User: The target is a bacterial histidine kinase, and the site mixes exposed hydrophobic side chains with acidic and amide groups, across strands and their flanking loops. How can a nanobody cover the greasy parts without leaving polar groups buried and unpaired?

Target: MIDFIARNFQDNHLAGLLIGKYYRAKELGLELIFDPACFVDRLPTALSHNEWISIVGNLLDNAYNASLRQPQGSKQIECLINSDGQEVIIEIADQGCGIDEALRDRIFERGVTSSASKDHGIGLWLVRSYVEQAGGSIVVENNIPFGTIFTLYIPLTRDEHHG

Starting nanobody: QVQLQESGGGLVQPGGSLRLSCAASGRTDGIRTMSWFRQAPGKEREFVATAYTLSDSTFYADSVQGRFTVSRDNAKNTVYLQMNSLKPEDTAVYYCAILVFLSGSGSTVYWGQGTQVTVSS

Predicted structure:
Amino acid sequence: MIDFIARNFQDNHLAGLLIGKYYRAKELGLELIFDPACFVDRLPTALSHNEWISIVGNLLDNAYNASLRQPQGSKQIECLINSDGQEVIIEIADQGCGIDEALRDRIFERGVTSSASKDHGIGLWLVRSYVEQAGGSIVVENNIPFGTIFTLYIPLTRDEHHG
Amino acid sequence: QVQLQESGGGLVQPGGSLRLSCAASGRTDGIRTMSWFRQAPGKEREFVATAYTLSDSTFYADSVQGRFTVSRDNAKNTVYLQMNSLKPEDTAVYYCAILVFLSGSGSTVYWGQGTQVTVSS
């Protein structure tokens, strides 16, 4: 696993985060699975390395917490981070408790949390803030049989023109 | 677009066995999860079993654990449900559901049309 991450992620800070999150999942009784198509050689220029680490770290922590709140569910989390030459795509899919439909439109609001989160409901708010700063987009969908899929599209360079 | 073809349903006696199959065709790159659900008359659709494409993991509803086995044939993009020790309460329409990742538009779940399983003496 370490060799896969090191070969496919050229940013050492992002690679270090992913290695740490991989072993953290094991400590929690979870399994972090990287899609074979994972590959990033260049990060988008609109965000700092720390902001990128914050996006990925907060999404993974959210998936871990959701999985732990569903003790009867599958313990695997799927992660795809890939650059297609125009944007970075992040997909993080869990088999956890899911998102209450009544909360779906509010999960990115500052301070909104369904449990005693250590970040006090700030993590997803930061993710959305950084994605918007980079001119990207976020999609949240139901997973099957259970859980949530977060998909982010972050352009490598911010478009300065509005269509 | 993905098209699903389910087969293998039918009438069996209690204690009998059936094997369902669901073949996916079309744009099948990006299939992540291949699942079986069922719906009995007058009841809500319920989860039965799931196979994952990025691991060898499987996951089962408690009511079928130990009796049903889900498996995949990657070359044929086909998921199977081997149903053993069938009981009258397993009578339902069985549906295939496949999650596909669509780059640029998120993920989409495709549903089959269903195949009837009837367990009766």

Model: The starting design, our first reference, surrounds the target's I144, P145 and F146 loop with CDR and framework residues. CDR2 also meets target residues S74, Q76 and Q95, while CDR3 reaches across the strands to L80 and E91. Numbering is sequential along each chain, with no antibody scheme. All structures and outcomes here are computed, and none is confirmed by experiment.

User: What does S55H do in CDR2?

Model: It is predicted to impair binding. Serine hydrogen-bonds to the target's Q76, whereas histidine rests against Q76 and I33 without that bond. Binder residues F37 and Y52 also lose some packing, so the larger ring may disturb the fit.

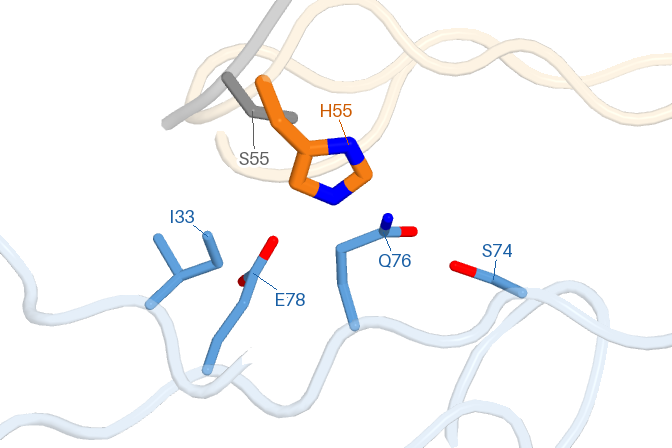
S55H is shown with the old side chain gray, the new one orange, and target residues I33, S74, Q76 and E78 blue. In every panel, a dashed line is a polar contact in that particular model; a bond that most other predictions lack is treated as absent in the text.

User: What about Y52S, in the same loop?

Model: Predicted affinity is far lower. The tyrosine lies against target residues S74, Q76 and Q95 and hydrogen-bonds to Q95. With serine, no reliable binding arrangement emerges, suggesting that the ring supplies essential surface.

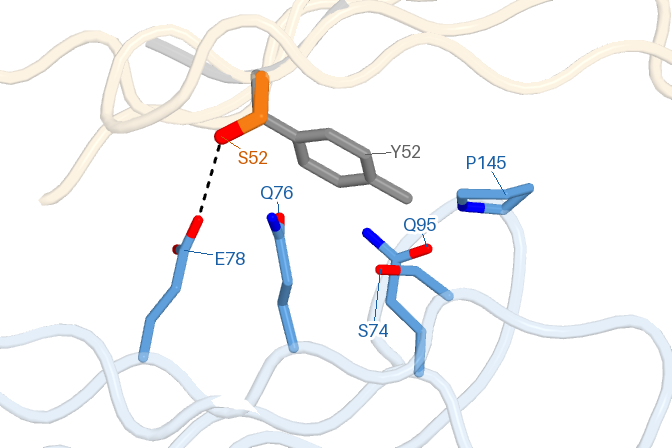
Y52S is shown with target residues S74, Q76, E78, Q95 and P145.

User: And L102F in CDR3?

Model: This mutation is predicted to be neutral. Leucine only grazes the target's Y153, and phenylalanine finds no consistent partner. The reference keeps leucine.

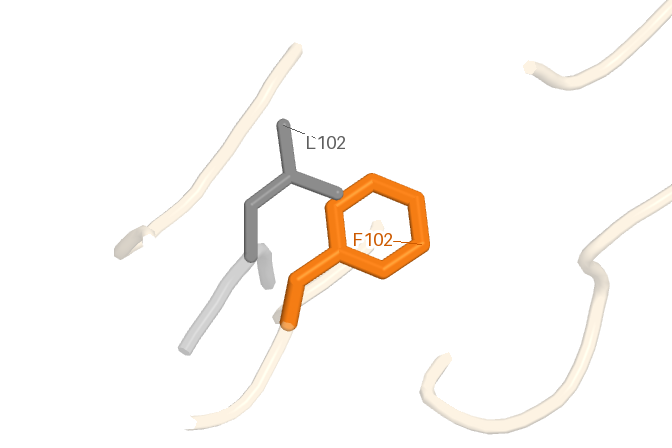
L102F is shown with no target residue near enough to draw.

User: How does Y52D fare?

Model: It comes out far behind in the prediction. The complex becomes uncertain, so no new contacts can be assigned. Like serine, aspartate lacks the ring that covers the target's S74, Q76 and Q95, and its charge may also be unwelcome near the target's E78.

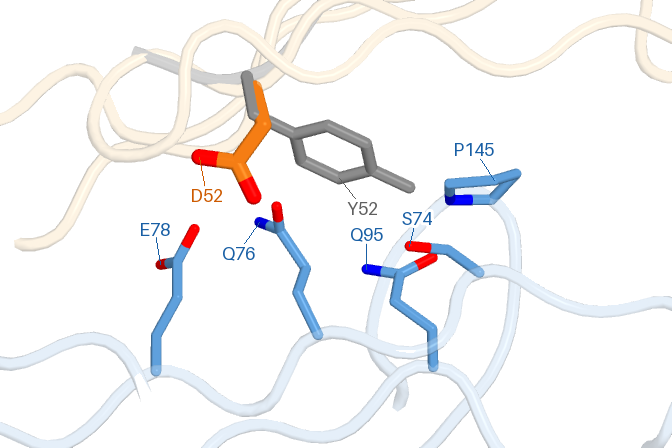
Y52D is laid onto the reference pose beside target residues S74, Q76, E78, Q95 and P145.

User: What happens with I98D in CDR3?

Model: It is predicted to be strongly deleterious. Isoleucine hardly reaches the target's I144, yet the aspartate design cannot be placed with confidence. Perhaps the hydrophobic side chain supports the shape of CDR3 in a way a carboxylate cannot.

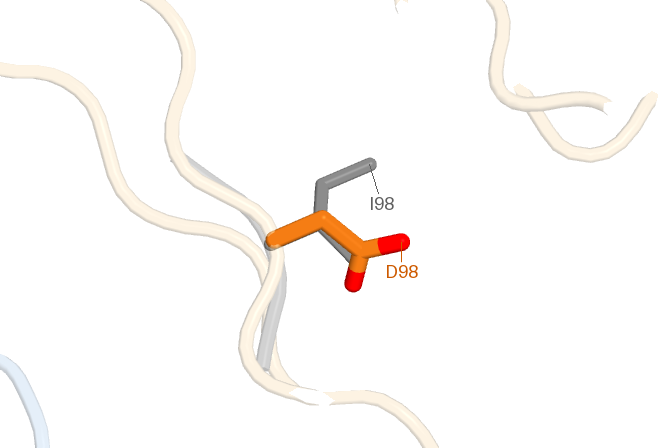
I98D is laid onto the reference pose, with no target residue near enough to draw.

User: And I98V?

Model: Predicted affinity is lower, though the drop is smaller than with aspartate. Valine brushes the target's I144 just as isoleucine does, so the contacts do not explain the loss. A role in the binder's own packing would fit both mutations.

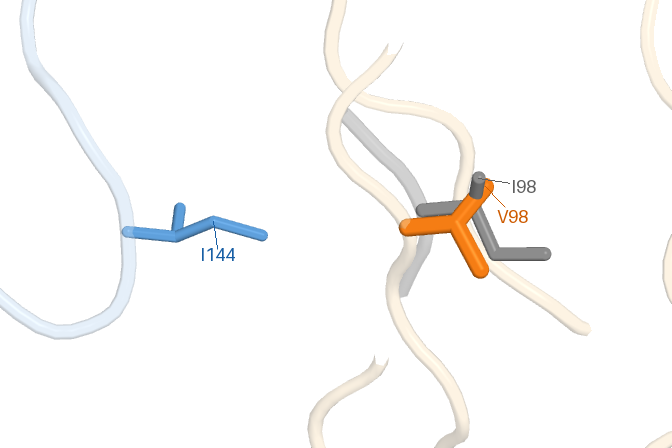
I98V is shown beside target residue I144.

User: What does T33Y do in CDR1?

Model: It is predicted to impair binding severely. Threonine sits against the target's I144, while the tyrosine design has no dependable fit. The space probably cannot hold a large ring.

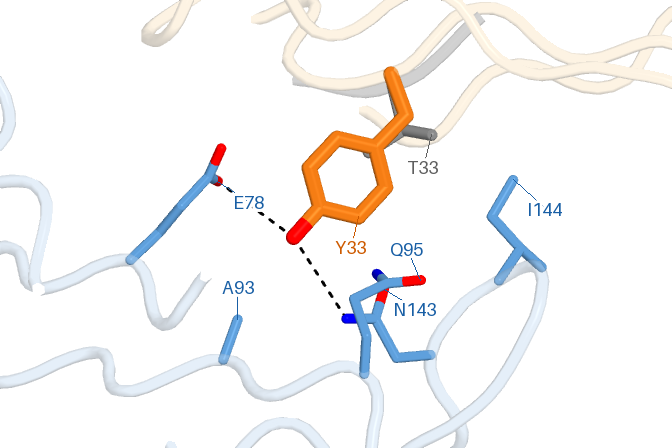
T33Y is shown with target residues E78, A93, Q95, N143 and I144.

User: And T33N?

Model: This design comes out far ahead in the prediction and becomes the reference. Asparagine retains the packing against the target's I144 and adds hydrogen bonds to that residue's backbone and to neighboring N143. A compact amide seems to satisfy the loop's polar groups without crowding them. Elsewhere, binder Y52 gains contact with target P145, and binder F59 loses contact with target F146.

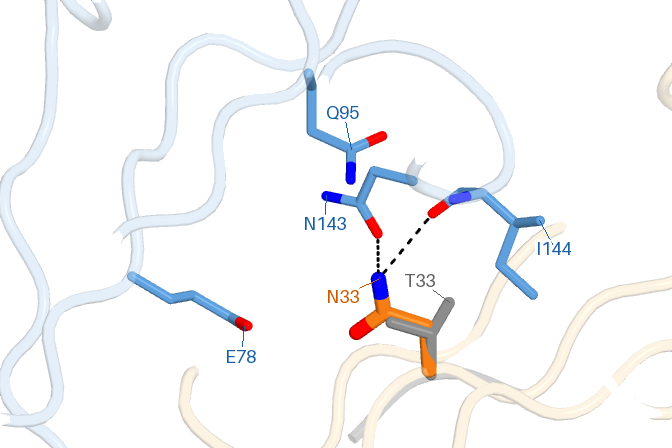
T33N is shown with target residues E78, Q95, N143 and I144.

User: How does Y52F compare with that reference?

Model: It is predicted to improve binding, so the reference now carries T33N/Y52F. Phenylalanine covers the same target residues, S74, Q76, Q95 and P145, while giving up the hydrogen bond to Q95. Binder S55 also picks up contact with target I33. Taken with the serine and aspartate designs, this suggests that the ring is what matters, and that the hydroxyl's bond may not repay the cost of shedding water.

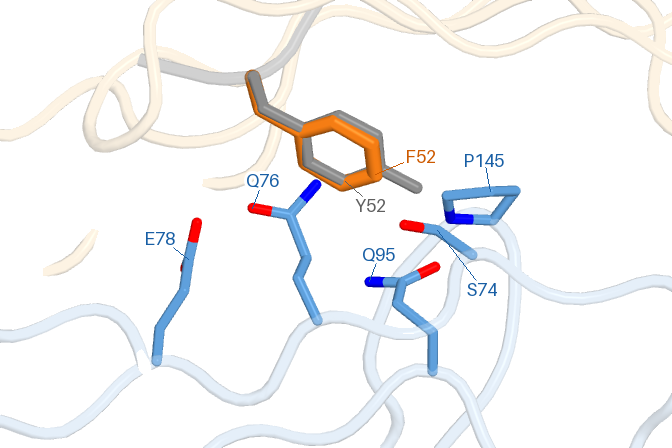
Y52F is shown with target residues S74, Q76, E78, Q95 and P145.

User: What about L99G in CDR3?

Model: Predicted affinity is about the same, and the reference stands. Leucine contacts the target's I144 and I149, whereas glycine scarcely meets I144. The contacts do not explain why losing this packing costs so little.

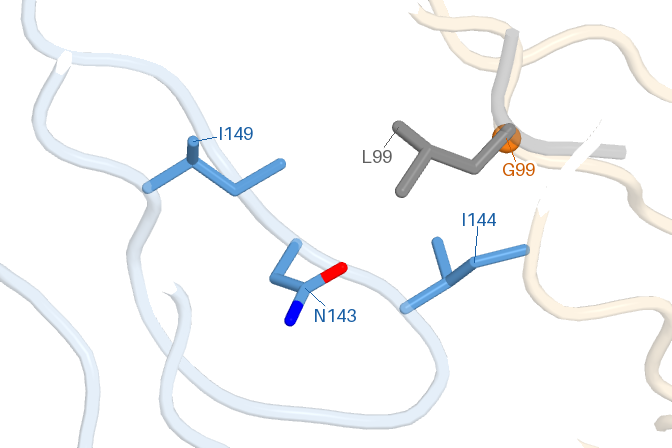
L99G is shown with target residues N143, I144 and I149.

User: And L99V?

Model: It comes out level in the prediction and is not kept. Valine holds on to the target's I144 but no longer reaches I149, a contact that appears dispensable.

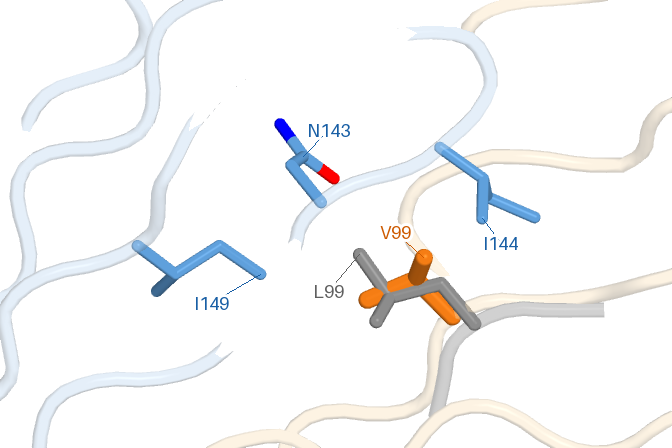
L99V is shown with target residues N143, I144 and I149.

User: What does F59P do in CDR2?

Model: It is predicted to be neutral, so phenylalanine stays. The ring lies along the target's Q72, G73 and S74, while proline only skims S74. Binder N33 loses its bond to target N143 and its packing against I144, and binder S55 parts from target I33. A new hydrogen bond from binder S57 to target S74 may offset these losses.

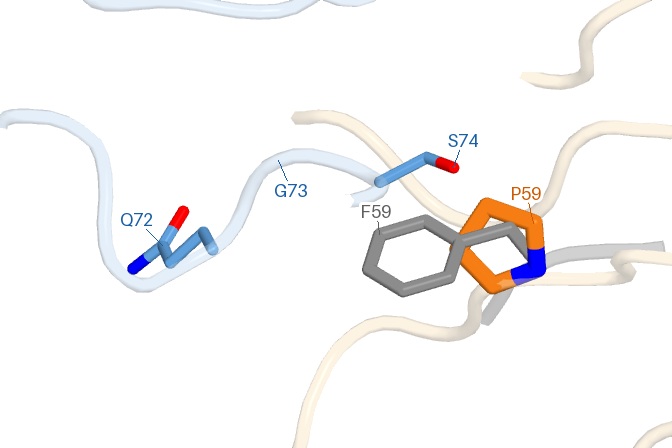
F59P is shown with target residues Q72, G73 and S74.

User: How about R32L in CDR1?

Model: Predicted binding is essentially unchanged, and arginine is retained. In the reference it forms salt bridges with the target's D35 and E91. Leucine makes only glancing contact with those acids and E78, and binder N33 loses its bond to target N143. The salt bridges may add little overall because water competes for the charged groups.

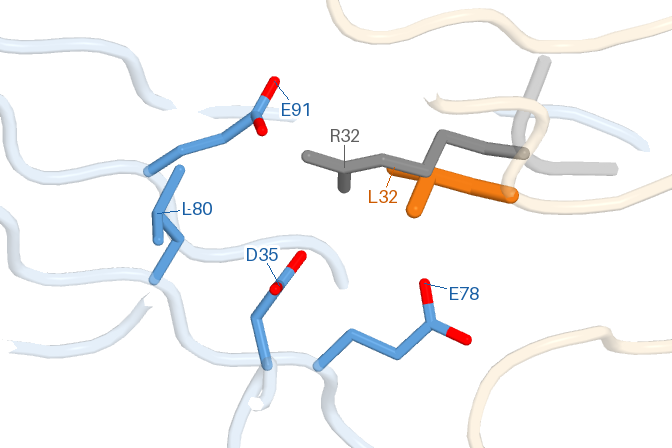
R32L is shown with target residues D35, E78, L80 and E91.

User: And L54K in CDR2?

Model: This mutation is predicted to be strongly deleterious. Lysine lies against the target's D35 and E78, as leucine does, and forms a salt bridge with D35 while binder R32 loses its own. Binder S107 gains a hydrogen bond to target E141. Since R32L is tolerated, the lost bridge alone is an unlikely cause. Partly burying a charge, or crowding it beside the arginine, may be the greater cost.

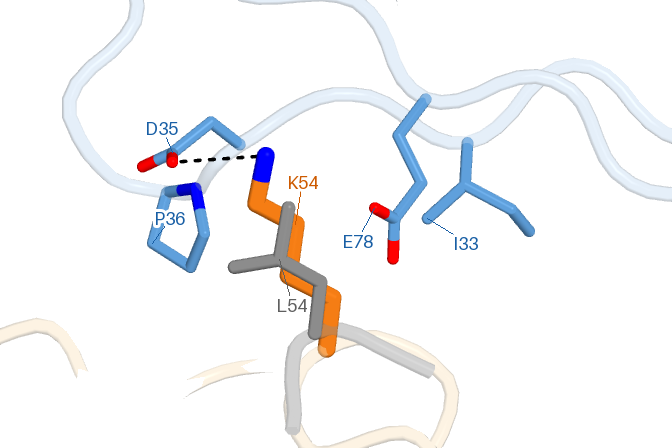
L54K is shown with target residues I33, D35, P36 and E78.

User: What happens with S35W in the binder's CDR1?

Model: The design falls far behind in the prediction. Serine sits just within reach of the target's I144 and P145, and with tryptophan no convincing complex emerges. The bulky ring probably takes space that the target loop needs.

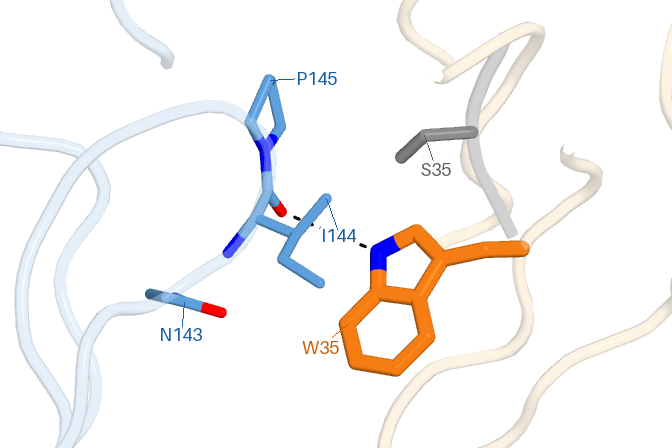
S35W is shown with target residues N143, I144 and P145.

User: What about L99I?

Model: It is predicted to be neutral, leaving leucine in place. Like valine, isoleucine keeps contact with the target's I144 and gives up I149. Side-chain shape seems to matter little here.

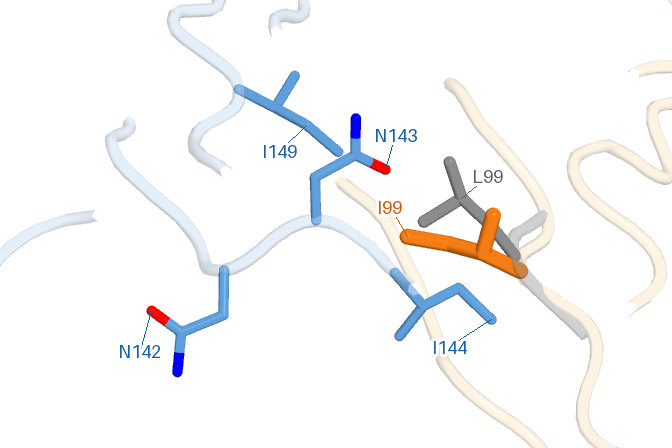
L99I is shown with target residues N142, N143, I144 and I149.

User: And S103I in CDR3?

Model: It is predicted to be beneficial and joins the reference. Serine hardly meets the target's I89, whereas isoleucine settles against both I89 and L80, plausibly shielding a hydrophobic patch on the strands. Binder S107 gains a hydrogen bond to target E141. Binder N33 loses its bond to target N143 and its packing against I144, but keeps the bond to the I144 backbone.

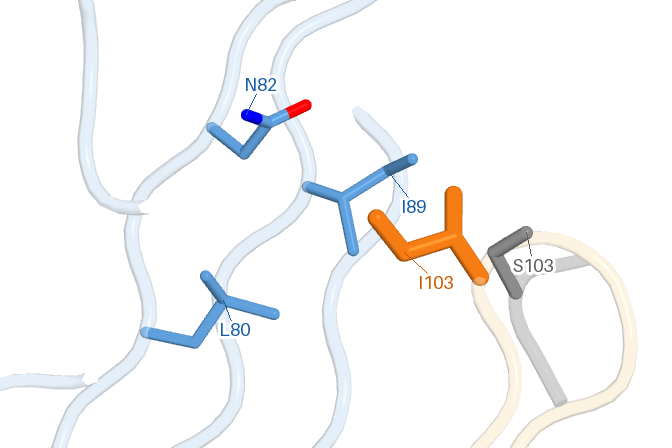
S103I is shown with target residues L80, N82 and I89.

User: Which design is best overall, and what does this target want from a binder?

Model: The best is T33N/Y52F/S103I, with a confidently modelled interface and predicted binding far better than at the start.

Final nanobody: QVQLQESGGGLVQPGGSLRLSCAASGRTDGIRNMSWFRQAPGKEREFVATAFTLSDSTFYADSVQGRFTVSRDNAKNTVYLQMNSLKPEDTAVYYCAILVFLIGSGSTVYWGQGTQVTVSS

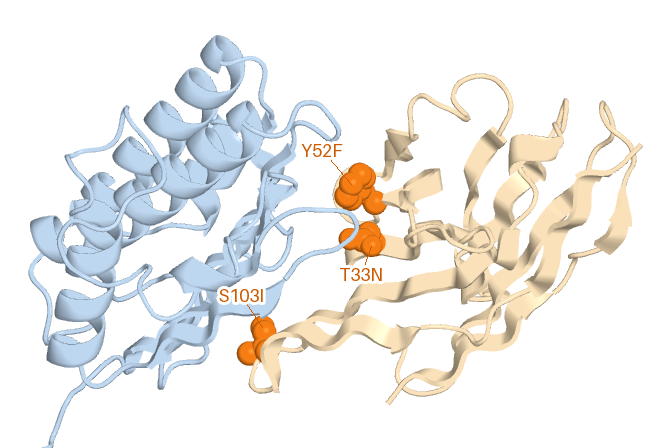
The final complex is shown with the target pale blue, the binder pale orange, and the T33N/Y52F/S103I side chains as orange spheres.

The predictions favor three features in the binder. At position 33, a compact amide bonds to the backbone of the target's I144, while its bond to N143 appears expendable. At 52, an aromatic ring, preferably phenylalanine, covers the target's S74, Q76 and Q95. At 103, a branched hydrophobic side chain covers the target's L80 and I89.

They also favor keeping the binder's L54, S55 and I98, and the small serine at 35. Binder residues F37, F47, T50 and V109 surround the target's I144 to F146 loop, and binder F101 lies on the strands, though no mutation tests their importance. Binder positions 32, 59, 99 and 102 tolerate the substitutions tried, so a visible contact need not be a valuable one.

The predictions disfavor bulky rings at binder positions 33 and 35, histidine at 55, loss of the ring at 52, and valine or aspartate at 98. They also disfavor lysine at 54, even though it pairs with one of the target's acids.